# Mutations at the interface between an antibody Fv and a minor capsid protein

Target, a minor capsid protein from the Terrabacteria group: MMPIPRRLLRQACTVRVPRDSFYRGEYEEPVTIGRVCYEPASSIGGTANSGGSPHQEQNPVRGTLFIDPRASEGAFEVPAGSLVKVDGMETEAVVRECAAIMCGGRVHHWEVVLK

Starting Fv: VH: QVQLVQSGAEVKKPGASVKVSCKASGYTFTDSDIHWVRQAPGQGLEWMGRINPESGKTKYAPRLQDRVTMTRDTSTSTVYMELSSLRSEDTAVYYCARLAQPRPNYWGQGTTVTVSS VL: DVVMTQSPLSLPVTLGQPASISCKSSQSVPESKIKYGLNWFQQRPGQSPRRLIYWLSTRASGVPDRFSGSGSGTDFTLKISRVEAEDVGVYYCMQTFEAPRTFGQGTRLEIK

This is the structural model for those sequences.
């Protein structure tokens, strides 16, 4: 699997990680991940990866954030429940899941599904 | 350079109180919780509690919650841990620590508190 | 409270050989809590503790890649692939699955 082309890694985001797994509503101050790529979900489907219809979900996916552990500045595996704001967003999105895409026994990149 | 610098060693009698300070520098004080961890001589680590320096909210270990109070002063970037009704088993090295993730952790140098009659 | 039980409590190792330290939790928790709630610390003689591993398997900054963490269910392991003289010290696991945070009792690693 080829690296994500650097020409696509042109955005930045802030991430607020939950302070503790058992303290609700408290977050660390934002950290920045640079050189990421955000792919918004289709406005018609409401999800990027499902091909779904507008009536299918009460809580649609807003898009997918791509993070490369080698190329993205300050990269880390973003915990579900974290708050993410990508360049140009008006409000923070919630991390639904962070999938590690493996290649050769190593993380090739993370796909962060935002809702 | 992040530093957590603690107040000096204390010798106390049973029944007294001790207040240990921890001054943070090299980062934005309100960015991360400060935790207190103690270590009795020859023993392991015991988590005592934490304080959120932005809100001042605390959580304490249930074993200690009746005797421990944690406070902060944002104007001096300092947290305090006060332990009352001291007993000989409270003799320990007391550490403050920034235990954030994914941010790096930092530990104070430790403060020896000796409780003896 | 969740009790974290480490074994062995004392671990003499020959330089260059691997070492393995076990930590077991007194209760099981969902995998999502495990992933983000298991830490390892090292305390060298006369020093403050330092974090080696957080989020089960993520090495902290500046930690050599000979250190690795893993685990599932109630069983967690810290491995050192080749022990060096600077690795002497006491190793602690710590859980943040449930309040309050709790440490294991520690494993003393020594060079024999």
């Amino acid at each position: 699997m080829m690296p994500i082309p650097r020409r696509l890694l042109r955005q930045a985001c802030t991430v607020r990680v939950p302070r503790d797994s058992f303290y609700r509503g408290e977050y660390e101050e934002p950290v920045t991940i640079g050189r990421v790529c955000y792919e918004p979900a289709s406005s018609i489907g409401g999800t990027a990866n499902s091909g779904g219809s507008p009536h299918q979900e009460q809580n649609p996916v807003r898009g997918t954030l791509f993070i490369d552990p080698r190329a993205s500045e300050g990269a880390f595996e973003v915990p579900a429940g974290s708050l993410v704001k990508v360049d140009g967003m008006e409000t923070e999105a919630v991390v639904r899941e962070c999938a590690a895409i493996m290649c050769g026994g190593r993380v090739h990149h993370w796909e962060v599904v935002l809702k | 350079q992040v530093q957590l610098v603690q107040s000096g060693a204390e010798v106390k009698k049973p029944g007294a109180s001790v207040k240990v300070s921890c001054k943070a520098s090299g980062y934005t004080f309100t960015d991360s919780d400060i935790h207190w961890v103690r270590q009795a001589p020859g023993q392991g680590l015991e988590w005592m509690g934490r304080i959120n320096p932005e809100s001042g909210k605390t959580k304490y270990a249930p074993r200690l919650q009746d005797r421990v109070t944690m406070t902060r002063d944002t104007s001096t970037s300092t947290v305090y841990m006060e332990l009352s009704s001291l007993r000989s088993e409270d003799t320990a090295v007391y550490y403050c620590a920034r235990l954030a993730q994914p941010r790096p952790n930092y530990w104070g140098q430790g403060t020896t508190v000796t409780v003896s009659s | 409270d969740v009790v974290m039980t480490q074994s062995p409590l004392s671990l003499p190792v020959t330089l260059g050989q691997p070492a393995s330290i076990s930590c077991k939790s007194s209760q099981s928790v969902p995998e999502s809590k495990i992933k983000y709630g298991l830490n390892w610390f090292q305390q060298r003689p006369g020093q403050s503790p330092r974090r080696l591993i957080y989020w089960l398997s993520t090495r902290a900054s500046g930690v050599p890649d000979r250190f690795s963490g893993s685990g599932s269910g109630t069983d967690f392991t810290l491995k050192i692939s080749r022990v060096e003289a600077e690795d002497v010290g006491v190793y602690y696991c710590m859980q943040t699955f449930e309040a309050p945070r709790t440490f294991g009792q520690g494993t003393r690693l020594e060079i024999k």

The site consists mostly of target loops spanning Val17 to Pro30 and Phe76 to Pro79, together with the strand residue Val31. It mixes hydrophobic side chains with Arg19 and several acidic residues. Binder residues are marked VH or VL and numbered sequentially along each chain; unmarked residues belong to the target.

All structures and effects on binding are a prediction model's presumably reasonable estimates, and none has been measured. Each design is compared with its parent sequence, the best one so far, which stays the same unless stated otherwise.

## CDR-H1, CDR-H2 and neighboring loops

Design 1 combines VH Arg50Ile with VL Ala99Met, and predicted binding is about the same. VH Arg50 lies against Tyr23 and forms a salt bridge with Glu26, whereas the isoleucine meets Phe22, which VL position 99 continues to contact. The pose shifts, and new hydrogen bonds, including VH Asn52 to Glu26, may offset the lost salt bridge.

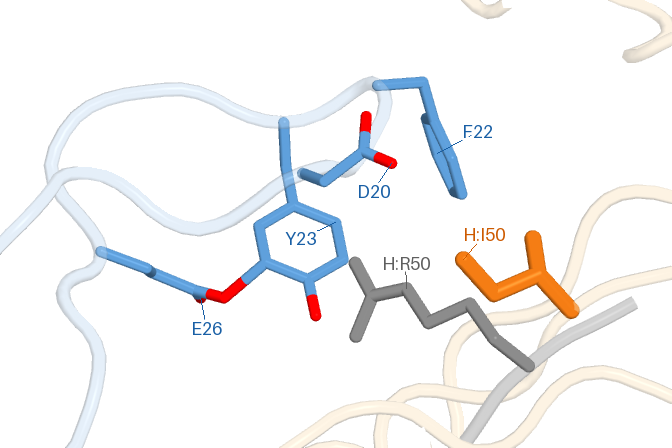
VH Arg50Ile near Asp20, Phe22, Tyr23 and Glu26, with the old side chain in gray, the new one in orange and target residues in blue. Only one of the repeated predictions is pictured each time, with dashes for its possible hydrogen bonds; the text counts only contacts that most of the models share.

With VH Ser32Trp alone, design 2 has much weaker predicted binding. The CDR-H1 serine only grazes Arg19 and Glu28, and the tryptophan variant cannot be placed reliably on the target. The indole may be too bulky here, although there is no dependable structure to confirm this.

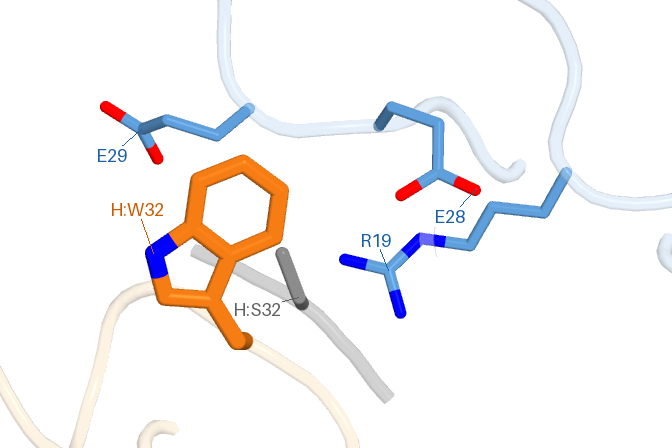
VH Ser32Trp beside target Arg19, Glu28 and Glu29.

Design 3 pairs VH Arg103Tyr in CDR-H3 with VL Lys35Tyr in CDR-L1, and predicted affinity decreases. In the parent sequence, the arginine rests on Glu29 and Val31 and hydrogen-bonds to the backbone of Glu29 and Pro30, while the lysine pairs with Glu77. The mutant's binding mode is uncertain. Removing positive charge opposite an acidic surface is a possible cause, but neither mutation is isolated.

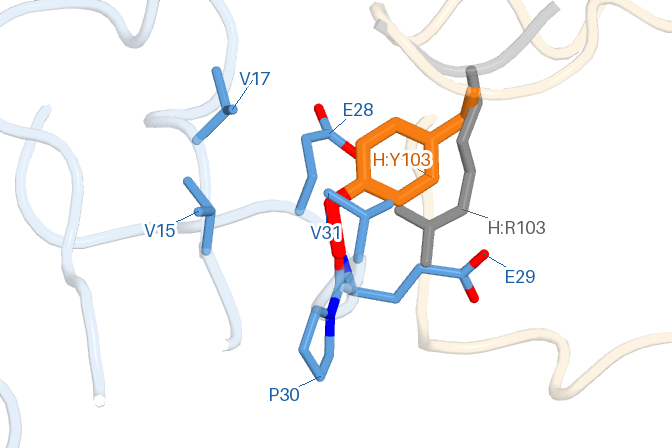
VH Arg103Tyr with target Val15, Val17 and Glu28 through Val31.

VH Arg50Lys and VL Ala99Gly, together in design 4, are favored by the calculation. The CDR-H2 lysine keeps the Tyr23 contact but takes Asp20 as its salt-bridge partner in place of Glu26. In CDR-L3, glycine gives up most of the contact with Phe22, and elsewhere VH Ser32 gains a hydrogen bond to Glu28. The smaller side chains may let the loops settle more comfortably. Both mutations enter the parent sequence.

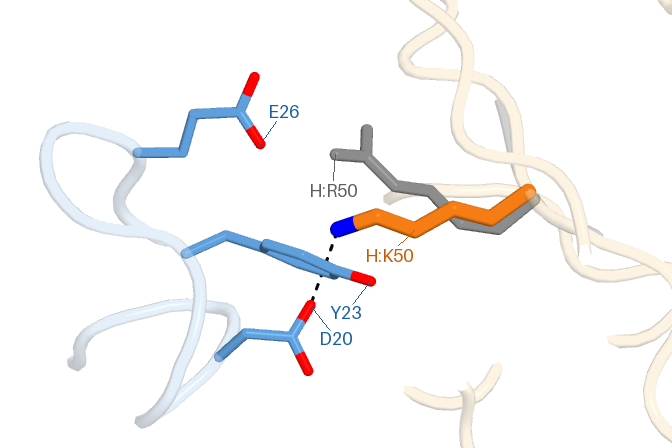
VH Arg50Lys among target Asp20, Tyr23 and Glu26.

## Around Val17 and the Phe76 to Pro79 loop

Design 5 introduces VH Lys59Leu and VH Pro102Gln, and predicted affinity decreases sharply. The original lysine lies against Tyr23 and the proline against Val17 and Phe76; no reliable arrangement emerges for their replacements. A polar amide may suit the hydrophobic patch poorly, though the leucine could also be responsible.

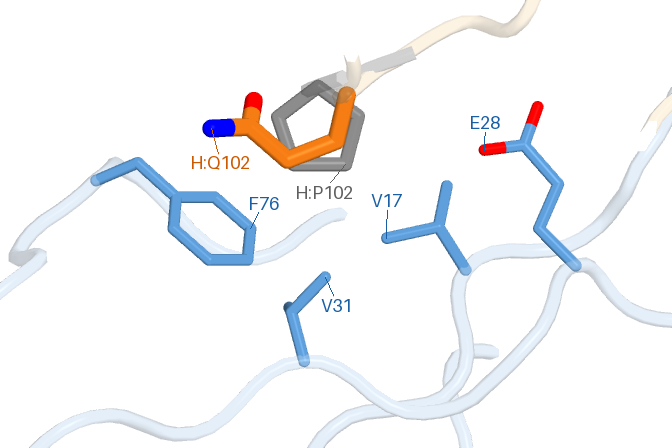
VH Pro102Gln with target Val17, Glu28, Val31 and Phe76.

In design 6, VH Ser32Arg and VL Tyr36Met give weaker predicted binding. The arginine turns a hydrogen bond with Glu28 into a salt bridge, and the methionine adds Pro18 to the existing Pro79 contact. However, hydrogen bonds disappear between VH Asn52 and Arg19 and between VH Arg103 and the Glu29 backbone. As with tryptophan, a large residue at VH position 32 may disturb its neighbors.

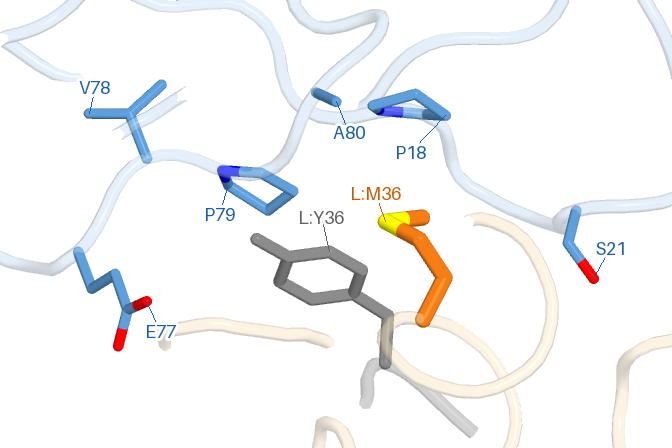
VL Tyr36Met near target Pro18, Ser21 and Glu77 through Ala80.

Design 7 carries VH Pro102Ile and VL Tyr36Phe, and predicted affinity increases. Isoleucine keeps proline's contacts with Val17 and Phe76, reaches Val31 and makes a backbone hydrogen bond to Glu28, plausibly through the amide hydrogen that proline lacks. Phenylalanine touches Glu77 as well as Pro79. VH Gln101 gains hydrogen bonds with Pro18 and Glu28, while those from VH Ser32 to Glu28 and VH Arg103 to Glu29 are lost. Fuller hydrophobic coverage and backbone bonding may explain the net gain, and both mutations are carried forward.

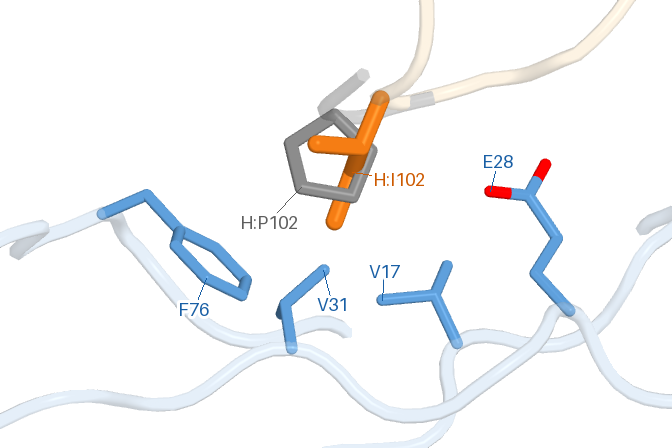
VH Pro102Ile with target Val17, Glu28, Val31 and Phe76.

VL Lys35His with VL Gly99Val, design 8, is disfavored by the calculation. Histidine, usually uncharged, reduces the Glu77 salt bridge to a hydrogen bond. Valine restores packing against Phe22, and VH Arg103 regains its bond to the Glu29 backbone, but these apparently do not compensate. The result is consistent with a preference for positive charge opposite Glu77.

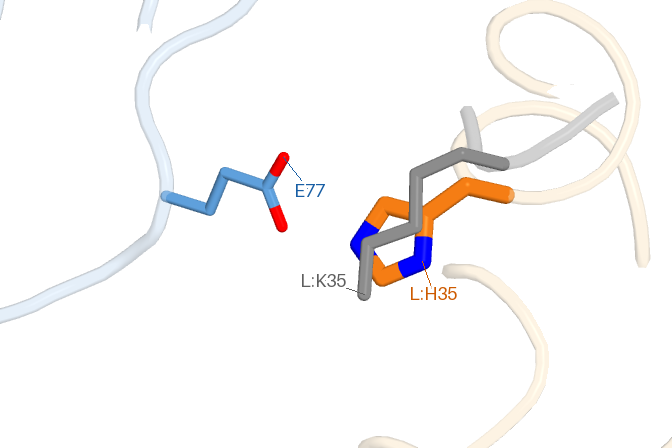
VL Lys35His opposite target Glu77.

## The target loop from Pro18 to Glu29

For design 9, with VH Asn52Tyr and VL Phe97Leu, predicted binding is weaker. The asparagine contacts and hydrogen-bonds to Glu26, whereas tyrosine leans on Arg19, which loses its bonds to the backbone of VH Thr30 and VH Asp31. VL position 97 stays at the fringe of the interface, making the CDR-H2 mutation the likelier cause.

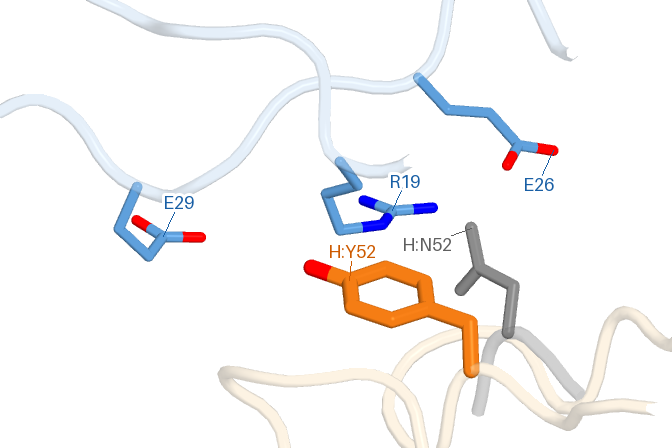
VH Asn52Tyr near target Arg19, Glu26 and Glu29.

Design 10 alters CDR-H3 with VH Gln101Pro and VH Arg103Lys, and predicted affinity decreases. Proline touches Val17 and Glu28 but loses glutamine's side-chain hydrogen bond to the Pro18 backbone and its main-chain bond to Glu28. The adjacent VH Ile102 also loses Val17. Lysine adds salt bridges with Glu28 and Glu29 where arginine only packed against Glu29, so charge pairing seems insufficient to repay the disruption.

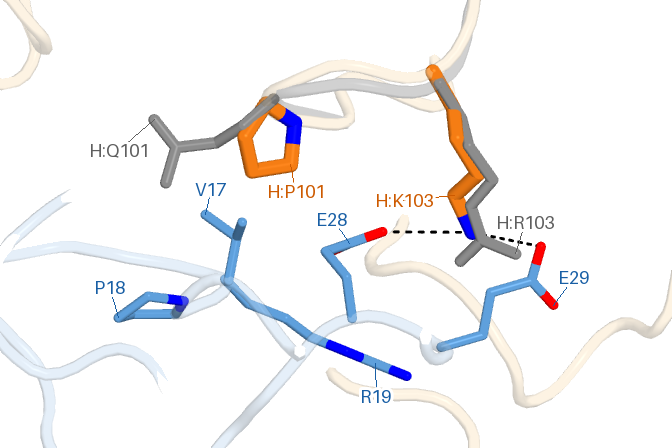
VH Gln101Pro and VH Arg103Lys with target Val17, Pro18, Arg19, Glu28 and Glu29.

VH Lys50Gln and VH Asn52Met leave predicted affinity essentially unchanged in design 11. Glutamine retains Tyr23 without the Asp20 salt bridge, and methionine trades the Glu26 hydrogen bond for packing against Arg19 and Tyr23. The CDR-H1 backbone again lets go of Arg19. New interactions, including a salt bridge from VH Lys57 to Glu26, may balance these losses.

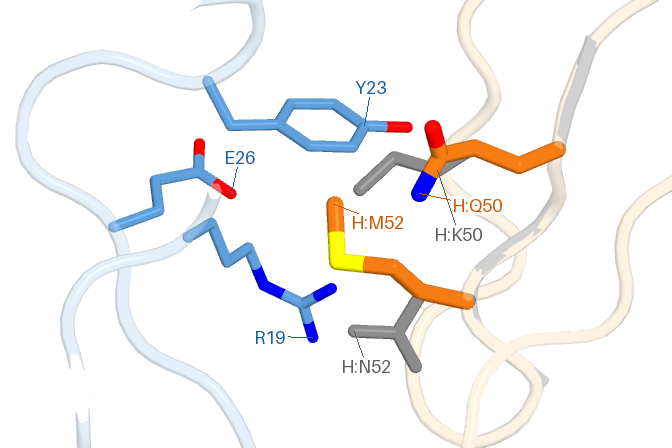
VH Asn52Met and VH Lys50Gln near target Arg19, Tyr23 and Glu26, with the old binder superimposed on the new pose.

Design 12 contains VH Gln101Phe and VL Thr96Ser, a pair disfavored by the calculation. Both positions keep their main-chain hydrogen bonds, to Glu28 and Ser21 respectively. Phenylalanine, however, has no side-chain donor for the Pro18 backbone and no longer packs against Glu28. Those losses probably matter more than the conservative VL mutation.

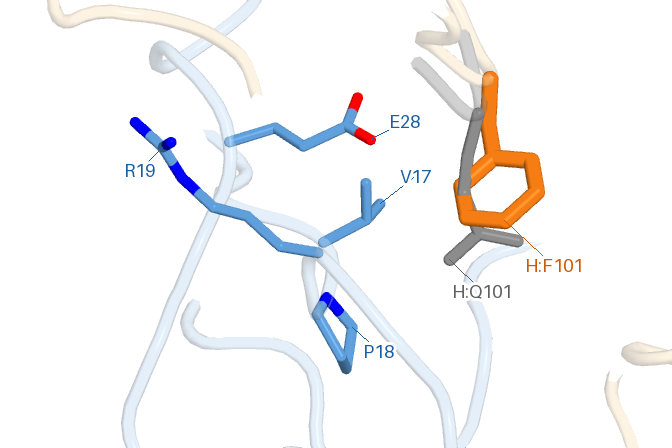
VH Gln101Phe beside target Val17, Pro18, Arg19 and Glu28.

The sole mutation in design 13 is VH Arg103His, and predicted binding is stronger. Where arginine rests only on Glu29, histidine contacts Glu28 too and hydrogen-bonds to the Glu29 backbone, although VH Gln101 loses its packing against Glu28. The fit of the compact polar ring appears to count for more than a full positive charge. The mutation joins the parent sequence.

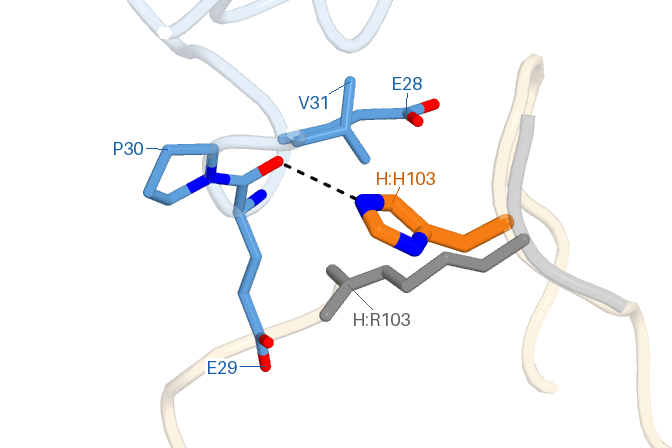
VH Arg103His alongside target Glu28, Glu29, Pro30 and Val31.

Design 14, VL Phe97Val, makes little difference to predicted binding. Either side chain merely brushes Ser21 and Phe22, which suggests that this position contributes little. VH Gln101 regains its packing against Glu28 without evident benefit.

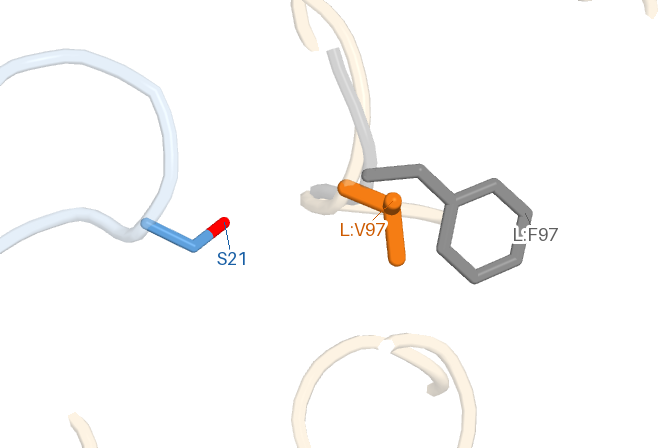
VL Phe97Val near target Ser21.

With VH Asn52Arg and VH Ala100Leu in design 15, predicted affinity decreases. Arginine replaces the Glu26 hydrogen bond with a salt bridge and reaches Tyr23, while leucine packs against Glu28, which alanine scarcely meets. These contacts look helpful and do not explain the result.

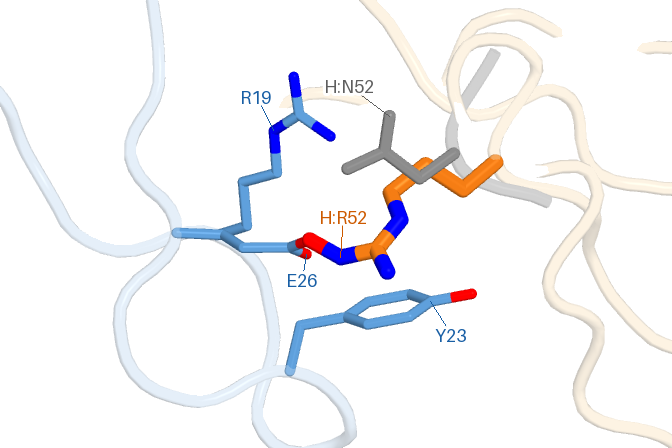
VH Asn52Arg among target Arg19, Tyr23 and Glu26.

## The whole interface

Design 13 is the best overall, with a confidently modelled interface and much stronger predicted binding than the starting Fv. It carries VH Arg50Lys, VH Pro102Ile, VH Arg103His, VL Tyr36Phe and VL Ala99Gly.

Its sequence: VH: QVQLVQSGAEVKKPGASVKVSCKASGYTFTDSDIHWVRQAPGQGLEWMGKINPESGKTKYAPRLQDRVTMTRDTSTSTVYMELSSLRSEDTAVYYCARLAQIHPNYWGQGTTVTVSS VL: DVVMTQSPLSLPVTLGQPASISCKSSQSVPESKIKFGLNWFQQRPGQSPRRLIYWLSTRASGVPDRFSGSGSGTDFTLKISRVEAEDVGVYYCMQTFEGPRTFGQGTRLEIK

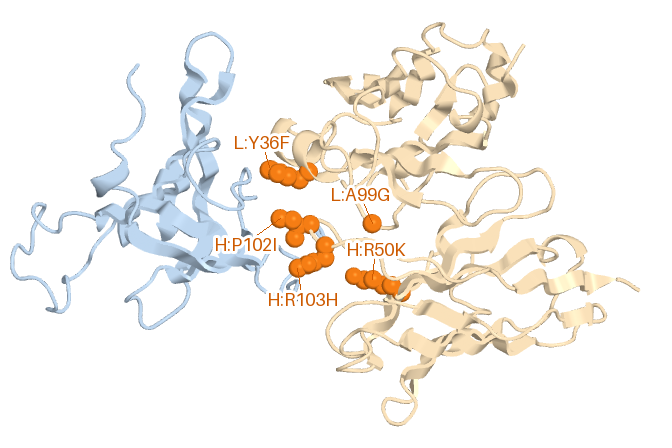
The final complex, with the target in pale blue, the binder in pale orange and side chains that differ from the start as orange spheres.

The predictions favor a CDR-H3 that combines hydrophobic packing with backbone hydrogen bonds. VH Gln101 supplies a donor for the Pro18 backbone, VH Ile102 an aliphatic surface for Val17 and Val31, and VH His103 a compact polar ring for Glu28 and Glu29. Of the retained mutations, only the histidine is shown to help on its own.

Around this loop, the favored design places aromatic VL Phe36 and VL Trp55 against Pro79. It matches charges through VL Lys35 with Glu77, VH Asp33 with Arg19, and VH Lys50 and VL Arg101 with Asp20. It also keeps VH Ser32 and VL Gly99 small and VH Asn52 beside Glu26, although CDR-H2 tolerates glutamine at 50 together with methionine at 52.

The calculations argue against bulk at VH position 32. Less certainly, because the mutations come in pairs, they disfavor proline or phenylalanine at VH 101, a polar residue at VH 102, tyrosine or arginine at VH 52, and loss of charge at VL 35. Although the site is acidic, added salt bridges do not reliably increase predicted affinity, and the predictions favor side chains that fit while preserving the surrounding interactions.